The target was the preprotein translocase subunit SecD from Mycobacteriales, or possibly one domain of it. SecD belongs to the machinery that bacteria use to export proteins.

Target sequence: MTVRPEDVLPDDQSTADFGGTPLRKGTVAAFVRNAQSLEAAREGSPEADELVAALTAAVPQLRAIGVLDVFAPVSPRLRAVVDAAEG

The binder was a nanobody of 118 residues, and both chains were numbered sequentially from their first residue.

Starting nanobody: QVQLVESGGGLVQPGGSLRLSCVASGFTGRFLLSNWFRQAPGKEREFVAGVYPGGTGTYYADSVKGRFTVSRDDAKNTVYLQMNSLKPEDTGVYYCKRFDVKRNAWLWGQGTQVTVSS

Folding the sequences together gives this model.
């Protein structure tokens, strides 16, 4: 049987718990947007620095829902972030 | 508590070489991106080079490409900057900046002076 979006996170909730890690709606989408922004940011800029911090902080949440068991980062920079975070 | 300490700066003639080191003390975690910046008197601090762990990549400002090489030894918590073919324009204070993954924070060193002069 298939799993529907509301089976993972009911419509009346904005967060769900995955093995002790609370996950908010939009977590994956925000990660993707931040990763795309990092690729466009200048090396060493304040922008890039903030994006590195935000991406690194989100990795445990992505691991908790299994995204990284199914998908791998294409970008070498993003792969380095994922490999360093909570490894 | 965690300190980044740069060393290897000094006075060198144009065309010469220096190797900078940045050692982390009091550190028990993992650094992600490790960068070198420099600042000449009266100028803004500017990016020089950066390195990601595990051979993922190195990045250089256009002004130093082909002359400088950044590298790291994670077992020693150290990042290096090999500077070859030095020019007077490379004169400045060189700073190490590293991302502490556990603290989710960027750390700066105190800087080391590089002077390229006849």
């Amino acid at each position: 049987m298939t799993v529907r979006p509301e089976d993972v996170l009911p419509d009346d909730q904005s967060t769900a718990d995955f093995g002790g890690t609370p996950l908010r709606k939009g977590t994956v989408a925000a990660f993707v947007r931040n990763a795309q922004s990092l690729e466009a940011a200048r090396e060493g800029s304040p922008e890039a620095d903030e994006l590195v911090a935000a991406l690194t902080a989100a990795v445990p949440q992505l691991r908790a829902i299994g995204v990284l068991d199914v998908f791998a980062p294409v970008s070498p920079r993003l792969r380095a972030v994922v490999d360093a975070a909570e490894g | 508590q965690v300190q980044l300490v740069e060393s290897g700066g000094g006075l060198v003639q144009p065309g010469g070489s220096l190797r900078l080191s940045c050692v982390a003390s009091g550190f028990t975690g993992r650094f992600l991106l490790s960068n070198w910046f420099r600042q000449a008197p009266g100028k803004e601090r500017e990016f020089v080079a950066g390195v990601y762990p595990g051979g993922t990549g190195t990045y250089y400002a256009d002004s130093v490409k082909g002359r400088f090489t950044v590298s790291r030894d994670d077992a020693k918590n150290t990042v290096y900057l090999q500077m070859n073919s030095l020019k007077p324009e490379d004169t400045g204070v060189y700073y190490c900046k590293r991302f502490d993954v556990k603290r989710n924070a960027w750390l700066w060193g105190q800087g080391t002076q590089v002077t390229v002069s006849s």

The target site was mostly helical. One part offered small, largely nonpolar side chains (V52, A53, T56), with D49 close by. Another offered A80, V81 and A84, with P76 and R77 before them. Loop residues E43, G44, E86 and G87 completed it.

In the starting model, the binder's CDR3 supplied F99 against target V52, A53 and T56, W106 against target D49 and V52, and K97 in a salt bridge with target D49. CDR1 placed L32 against target A80, V81 and A84, while CDR2 placed Y52 and Y59 near target R77. Framework residues F37 and F47 met target G44.

All structures here were computed, and each outcome was a score of the modelled interface, not a laboratory measurement. Each design was compared with the incumbent, the best one so far.

## Design 1: Y59V

The edit replaced a large aromatic side chain in the binder's CDR2 with a small nonpolar one. It was predicted to leave the complex about as stable as before, so the incumbent stayed. Y59 had touched target E43 and R77; V59 kept only E43. Elsewhere, binder Y52 gained a hydrogen bond to target E43, while binder R30 no longer lay against target A84. These mixed changes may have offset one another.

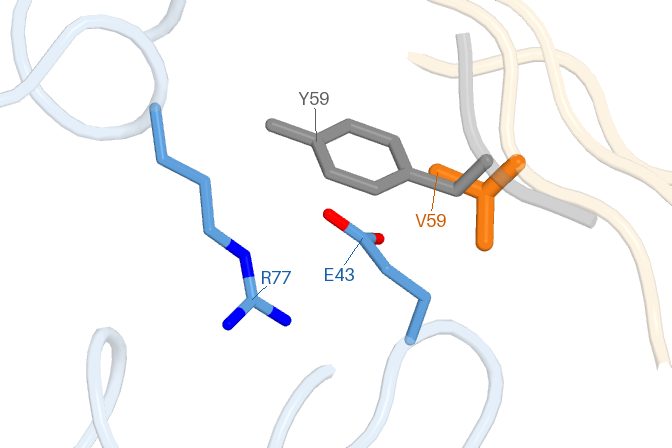
Close-up of Y59V with target residues E43 and R77; the old side chain is gray, the new one orange and the target blue. Here and below, any dashes link polar atoms that lie close in one sampled model; only those that persist from model to model count as bonds in the text.

## Design 2: F99N

This edit put a small polar side chain at the middle of the binder's CDR3. A large predicted loss followed, and the incumbent stayed. F99 had rested against target V52, A53 and T56, but the model of N99 was too uncertain for its contacts to be read. Polar asparagine probably suited this mainly nonpolar surface poorly.

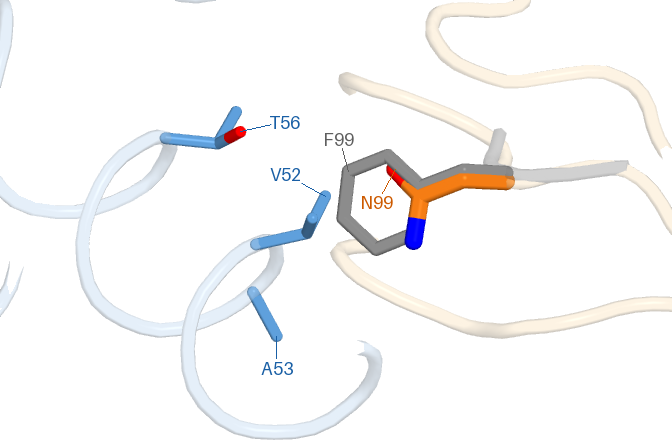
Close-up of F99N, laid onto the earlier design's pose, with target residues V52, A53 and T56.

## Design 3: L32Y

In the binder's CDR1, leucine gave way to the larger, aromatic tyrosine. The edit was predicted to destabilize the complex, plainly though not drastically, and was not kept. L32 had sat against target A80, V81 and A84; with Y32 the binding arrangement became unreliable. Tyrosine's extra bulk may have been hard to fit here.

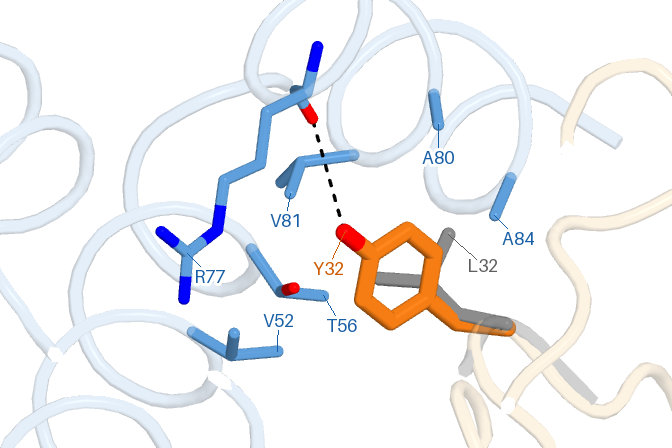
Close-up of L32Y with target residues V52, T56, R77, A80, V81 and A84.

## Design 4: V101Y

Here a compact CDR3 valine of the binder became a bulky tyrosine. The complex was predicted to be strongly destabilized, so the edit was dropped. V101 had made a small nonpolar contact with target A84, and no dependable placement was predicted for the Y101 version. Size is the likeliest problem, though the lost contact alone hardly accounts for so large a drop.

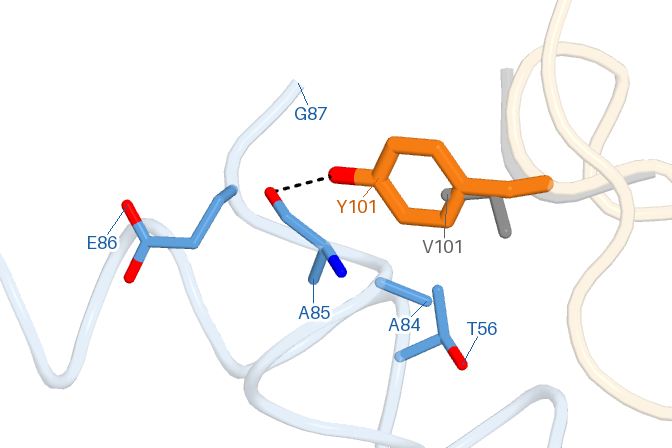
Close-up of V101Y with target residues T56, A84, A85, E86 and G87.

## Design 5: F99M

Position 99 of the binder was changed again, this time to methionine, which is nonpolar but not aromatic. The predicted loss was large, and the incumbent stood. The starting phenylalanine's contacts with target V52, A53 and T56 could not be traced in a trustworthy model of M99. Nonpolar character alone was apparently not enough.

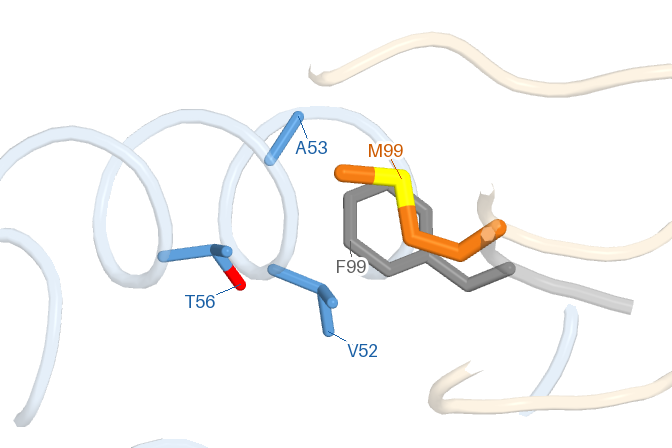
Close-up of F99M with target residues V52, A53 and T56.

## Design 6: R30L

This edit removed a positive charge from the binder's CDR1. No real change in stability was predicted, and the incumbent was retained. R30's side chain had bonded to the backbone of target A84 and also lain against that residue. L30 lost the hydrogen bond but kept the contact, which may be why so little changed.

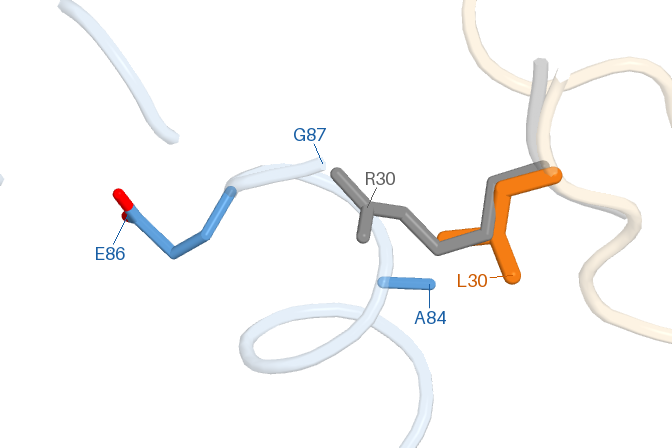
Close-up of R30L with target residues A84, E86 and G87.

## Design 7: Y59T

The CDR2 tyrosine of the binder was now replaced by threonine, small like valine but carrying a hydroxyl. This edit was predicted to stabilize the complex and became part of the incumbent. Y59 had touched target E43 and R77; T59 touched only E43. The contact list therefore does not show where the gain arose, though a small polar side chain is a reasonable match for charged E43.

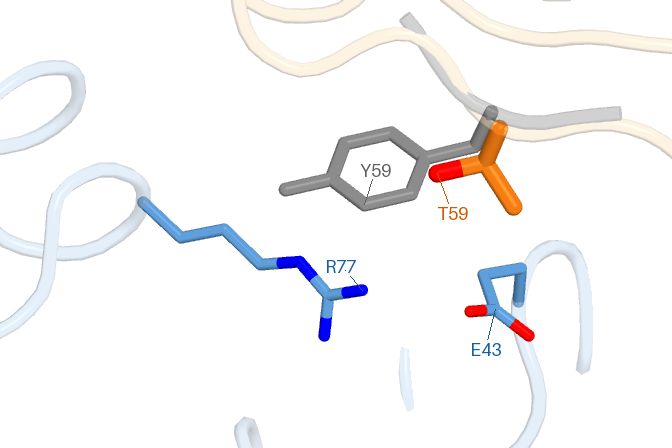
Close-up of Y59T with target residues E43 and R77.

## Design 8: F99P

With T59 in place, the binder's F99 was exchanged for proline. A severe predicted loss resulted, and the edit was not carried forward. The phenylalanine's contacts with target V52, A53 and T56 gave way to a complex with no reliable arrangement. Proline is smaller, lacks an aromatic ring and restricts the backbone, so the cause cannot be narrowed to one of these.

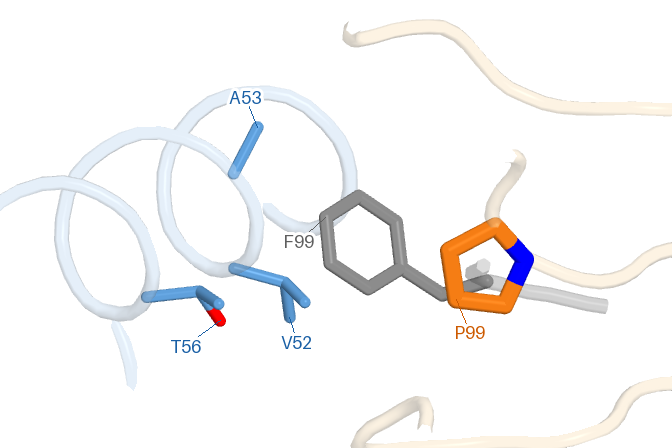
Close-up of F99P, laid onto the earlier design's pose, with target residues V52, A53 and T56.

## Design 9: R30F

The binder's CDR1 arginine was replaced by an aromatic phenylalanine. Predicted stability was about level with the incumbent, which remained. As with leucine, the side chain's hydrogen bond to the backbone of target A84 disappeared while contact with A84 survived. That contact may be most of what this position contributed.

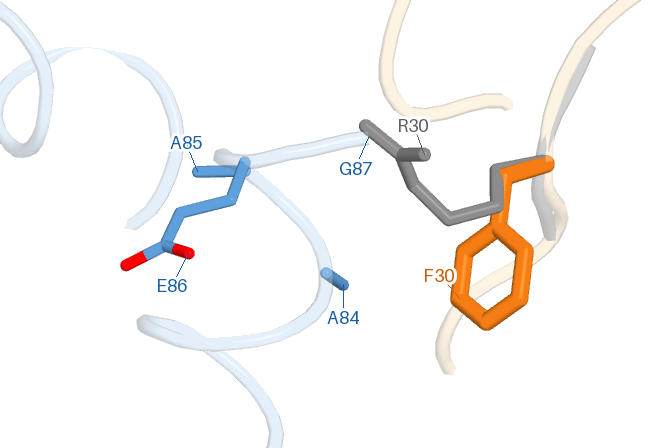
Close-up of R30F with target residues A84, A85, E86 and G87.

## Design 10: W106R

This edit swapped a large CDR3 aromatic of the binder for a positively charged arginine. It was predicted to destabilize the complex severely and was discarded. W106 had bonded through its side chain to the backbone of target D49 and rested against D49 and V52; R106 gave no interpretable interface. A charge opposite to that of D49 evidently did not make up for the lost aromatic surface.

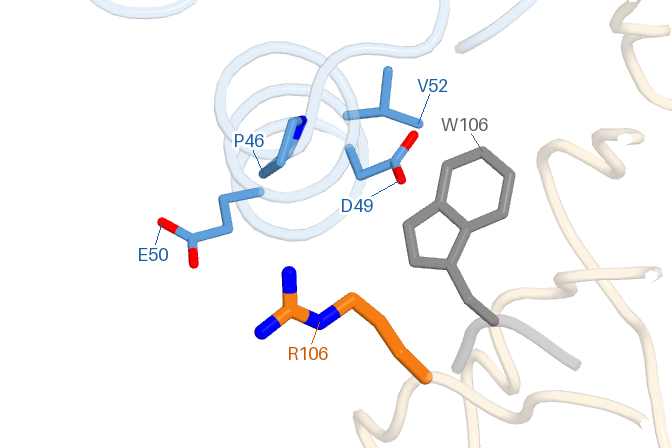
Close-up of W106R with target residues P46, D49, E50 and V52.

## Design 11: G57L

In the binder's CDR2, a glycine with no lasting target contact became leucine. The result was a predicted gain, and L57 joined T59 in the incumbent. The new side chain lay against target P76 and R77, and binder Y52 gained both a hydrogen bond and a packing contact with target E43. The added nonpolar surface probably helped, by covering target that glycine had left bare.

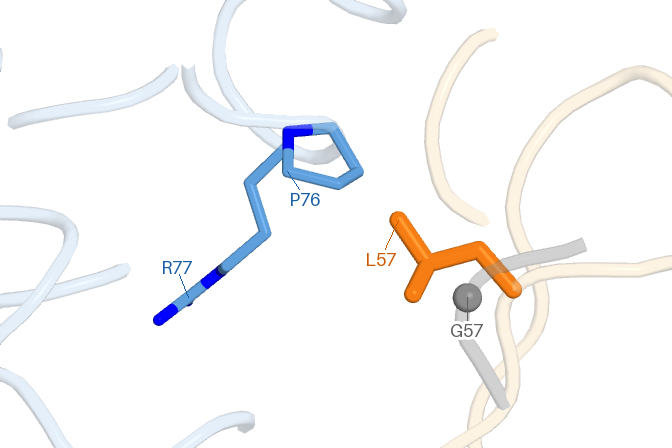
Close-up of G57L with target residues P76 and R77.

## Design 12: Y52R

An aromatic CDR2 side chain of the binder was replaced by a charged one. The predicted loss was large, and the incumbent held. Y52 had hydrogen-bonded to target E43 and R77 and touched E43 and A80. R52 formed a salt bridge with E43 and still met A80, but it also came close to target R77, and binder L57 lost its contact there. Repulsion between the two arginines likely outweighed the new salt bridge.

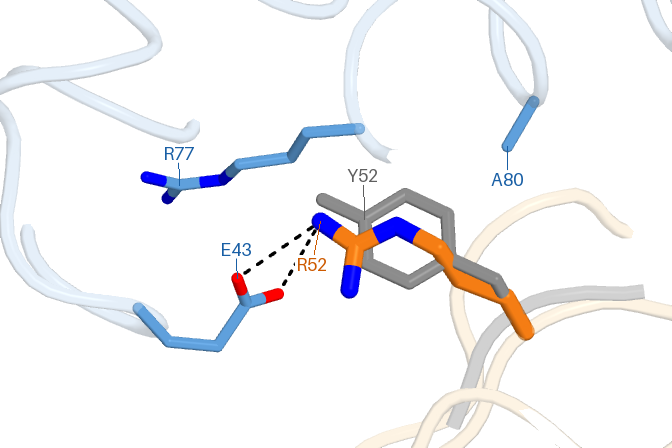
Close-up of Y52R with target residues E43, R77 and A80.

## Design 13: L32E

The binder's CDR1 leucine was changed to negatively charged glutamate. The complex was predicted to be far less stable, so L32 remained. Its nonpolar contacts with target A80, V81 and A84 were replaced by a model too uncertain to interpret. Burying a charge against such nonpolar residues would be expected to be costly.

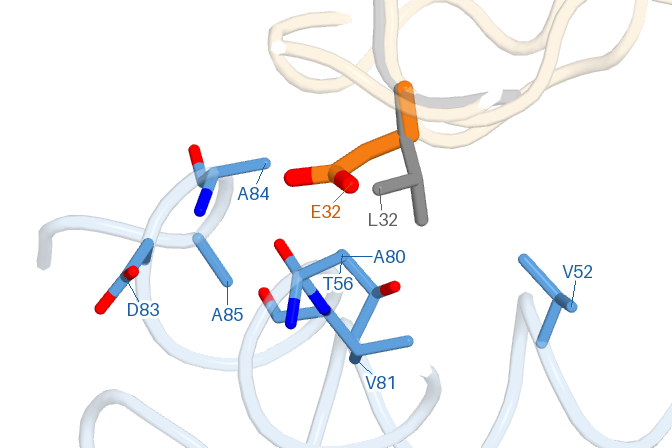
Close-up of L32E, laid onto the earlier design's pose, with target residues V52, T56, A80, V81, D83, A84 and A85.

## Design 14: T59S

This edit trimmed the binder's T59 to serine, keeping the hydroxyl but losing a methyl group. Predicted stability was essentially unchanged, and the incumbent kept threonine. S59 still touched target E43, although binder Y52 lost its packing against the same residue. The two side chains are small and polar alike, which fits their similar standing.

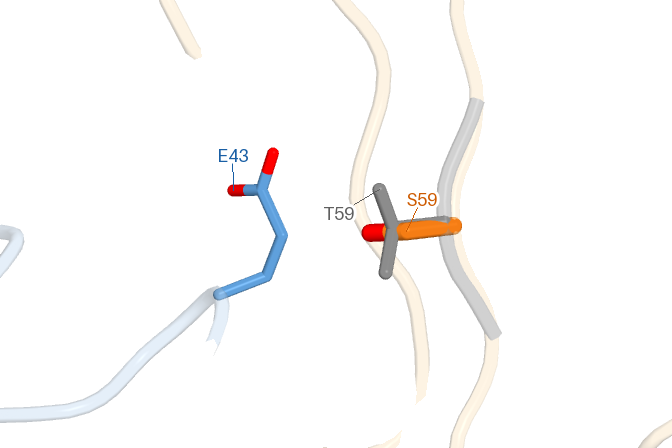
Close-up of T59S with target residue E43.

## Design 15: V101S

At position 101 in CDR3, the binder's valine became serine, similar in size but polar. A plain loss in stability was predicted, and the edit was rejected. S101 kept contact with target A84 and added a side-chain hydrogen bond to that residue's backbone, while binder R30 shifted its own bond from the backbone of A84 to that of target D83. The extra bond did not rescue the design, perhaps because valine's nonpolar surface mattered more.

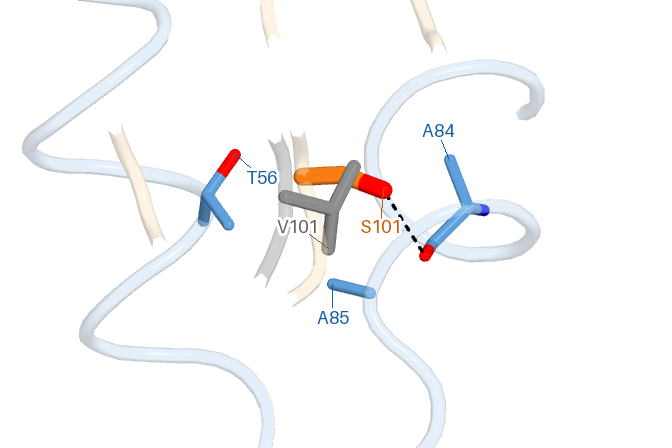
Close-up of V101S with target residues T56, A84 and A85.

## Design 16: Y52W

The binder's CDR2 tyrosine was enlarged to tryptophan. This edit was predicted to stabilize the complex and was carried forward with T59 and L57. W52 kept a hydrogen bond to target E43 and lay against target R77, A80 and V81. Binder N35 and T59 both gained hydrogen bonds to E43, and T59 another to R77, while binder L32 lost A84. The broader aromatic surface probably contributed, though the neighboring changes may have too.

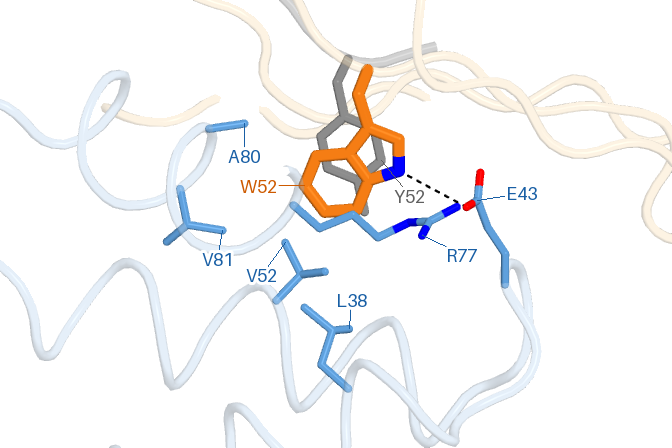
Close-up of Y52W with target residues L38, E43, V52, R77, A80 and V81.

## Design 17: F99L

The binder's F99 was replaced by leucine, nonpolar but without a ring. The edit brought a plain predicted loss, and the incumbent stayed. L99 kept target V52 but lost A53 and T56. Binder W52 gained contact with target V52, and binder N104 a hydrogen bond to the backbone of target A53, but N35 lost its bond to target E43. The smaller side chain likely covered too little of the surface.

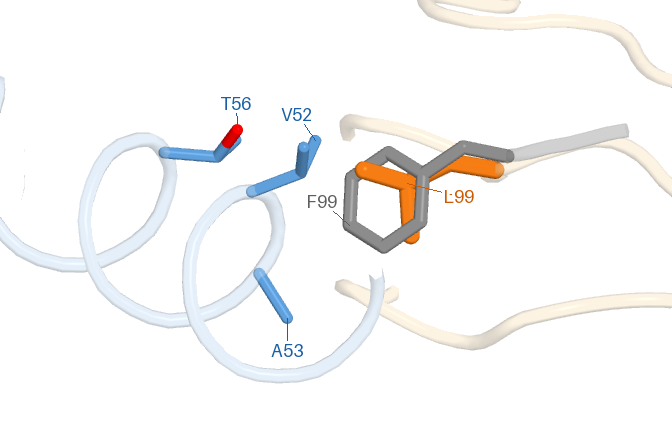
Close-up of F99L with target residues V52, A53 and T56.

## Design 18: L32P

Finally, the binder's CDR1 leucine became proline. The complex was predicted to be less stable, and L32 was kept. L32 had rested against target A80 and V81; P32 met A84 instead. Binder P53 picked up target A80 and binder V101 picked up target T56, yet these did not compensate. Proline's smaller side chain may have filled the site less well.

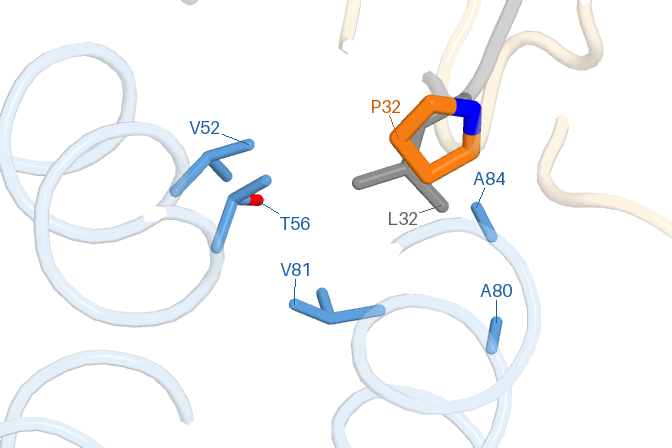
Close-up of L32P with target residues V52, T56, A80, V81 and A84.

## The best design

The last incumbent carried Y59T, G57L and Y52W, and was predicted to be far more stable in complex than the starting nanobody.

Final nanobody: QVQLVESGGGLVQPGGSLRLSCVASGFTGRFLLSNWFRQAPGKEREFVAGVWPGGTLTTYADSVKGRFTVSRDDAKNTVYLQMNSLKPEDTGVYYCKRFDVKRNAWLWGQGTQVTVSS

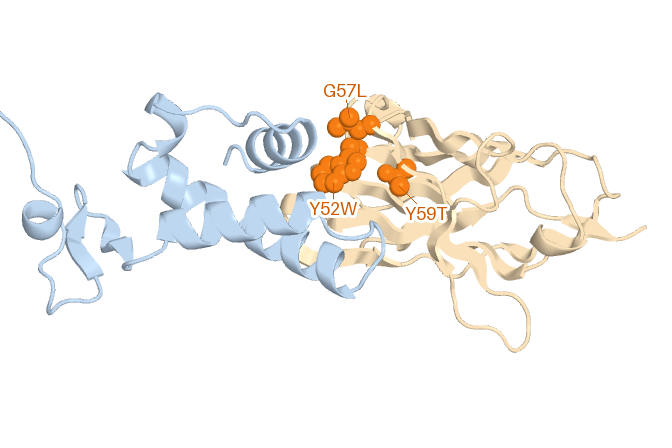
The whole final complex, with the target pale blue, the binder pale orange and the side chains that differ from the start as orange spheres.

## What this target wants from a binder

The predictions favor an aromatic anchor at binder position 99, against target V52, A53 and T56. Asparagine, methionine, proline and leucine all fell short of phenylalanine there, leucine by the least. Tryptophan at 106, beside target D49 and V52, also looks important, though only arginine was tried in its place.

Near target A80, V81 and A84, the predictions favor leucine at binder position 32 over tyrosine, glutamate or proline. Position 101, facing target A84, appears to want a side chain both compact and nonpolar: tyrosine and serine each lost ground.

In CDR2, position 52 favors a broad aromatic side chain that can reach target E43, R77 and A80, and a positive charge there is best avoided because of R77. Position 59 favors a small polar residue near E43, threonine or serine, over tyrosine or valine. Leucine at 57 adds useful nonpolar cover over target P76 and R77, although glycine was its only comparison.

Position 30 seems tolerant, since arginine, leucine and phenylalanine scored about alike. The K97 salt bridge with target D49 persisted in the final model, but no edit tested it. Whether any of these designs binds SecD remains unknown.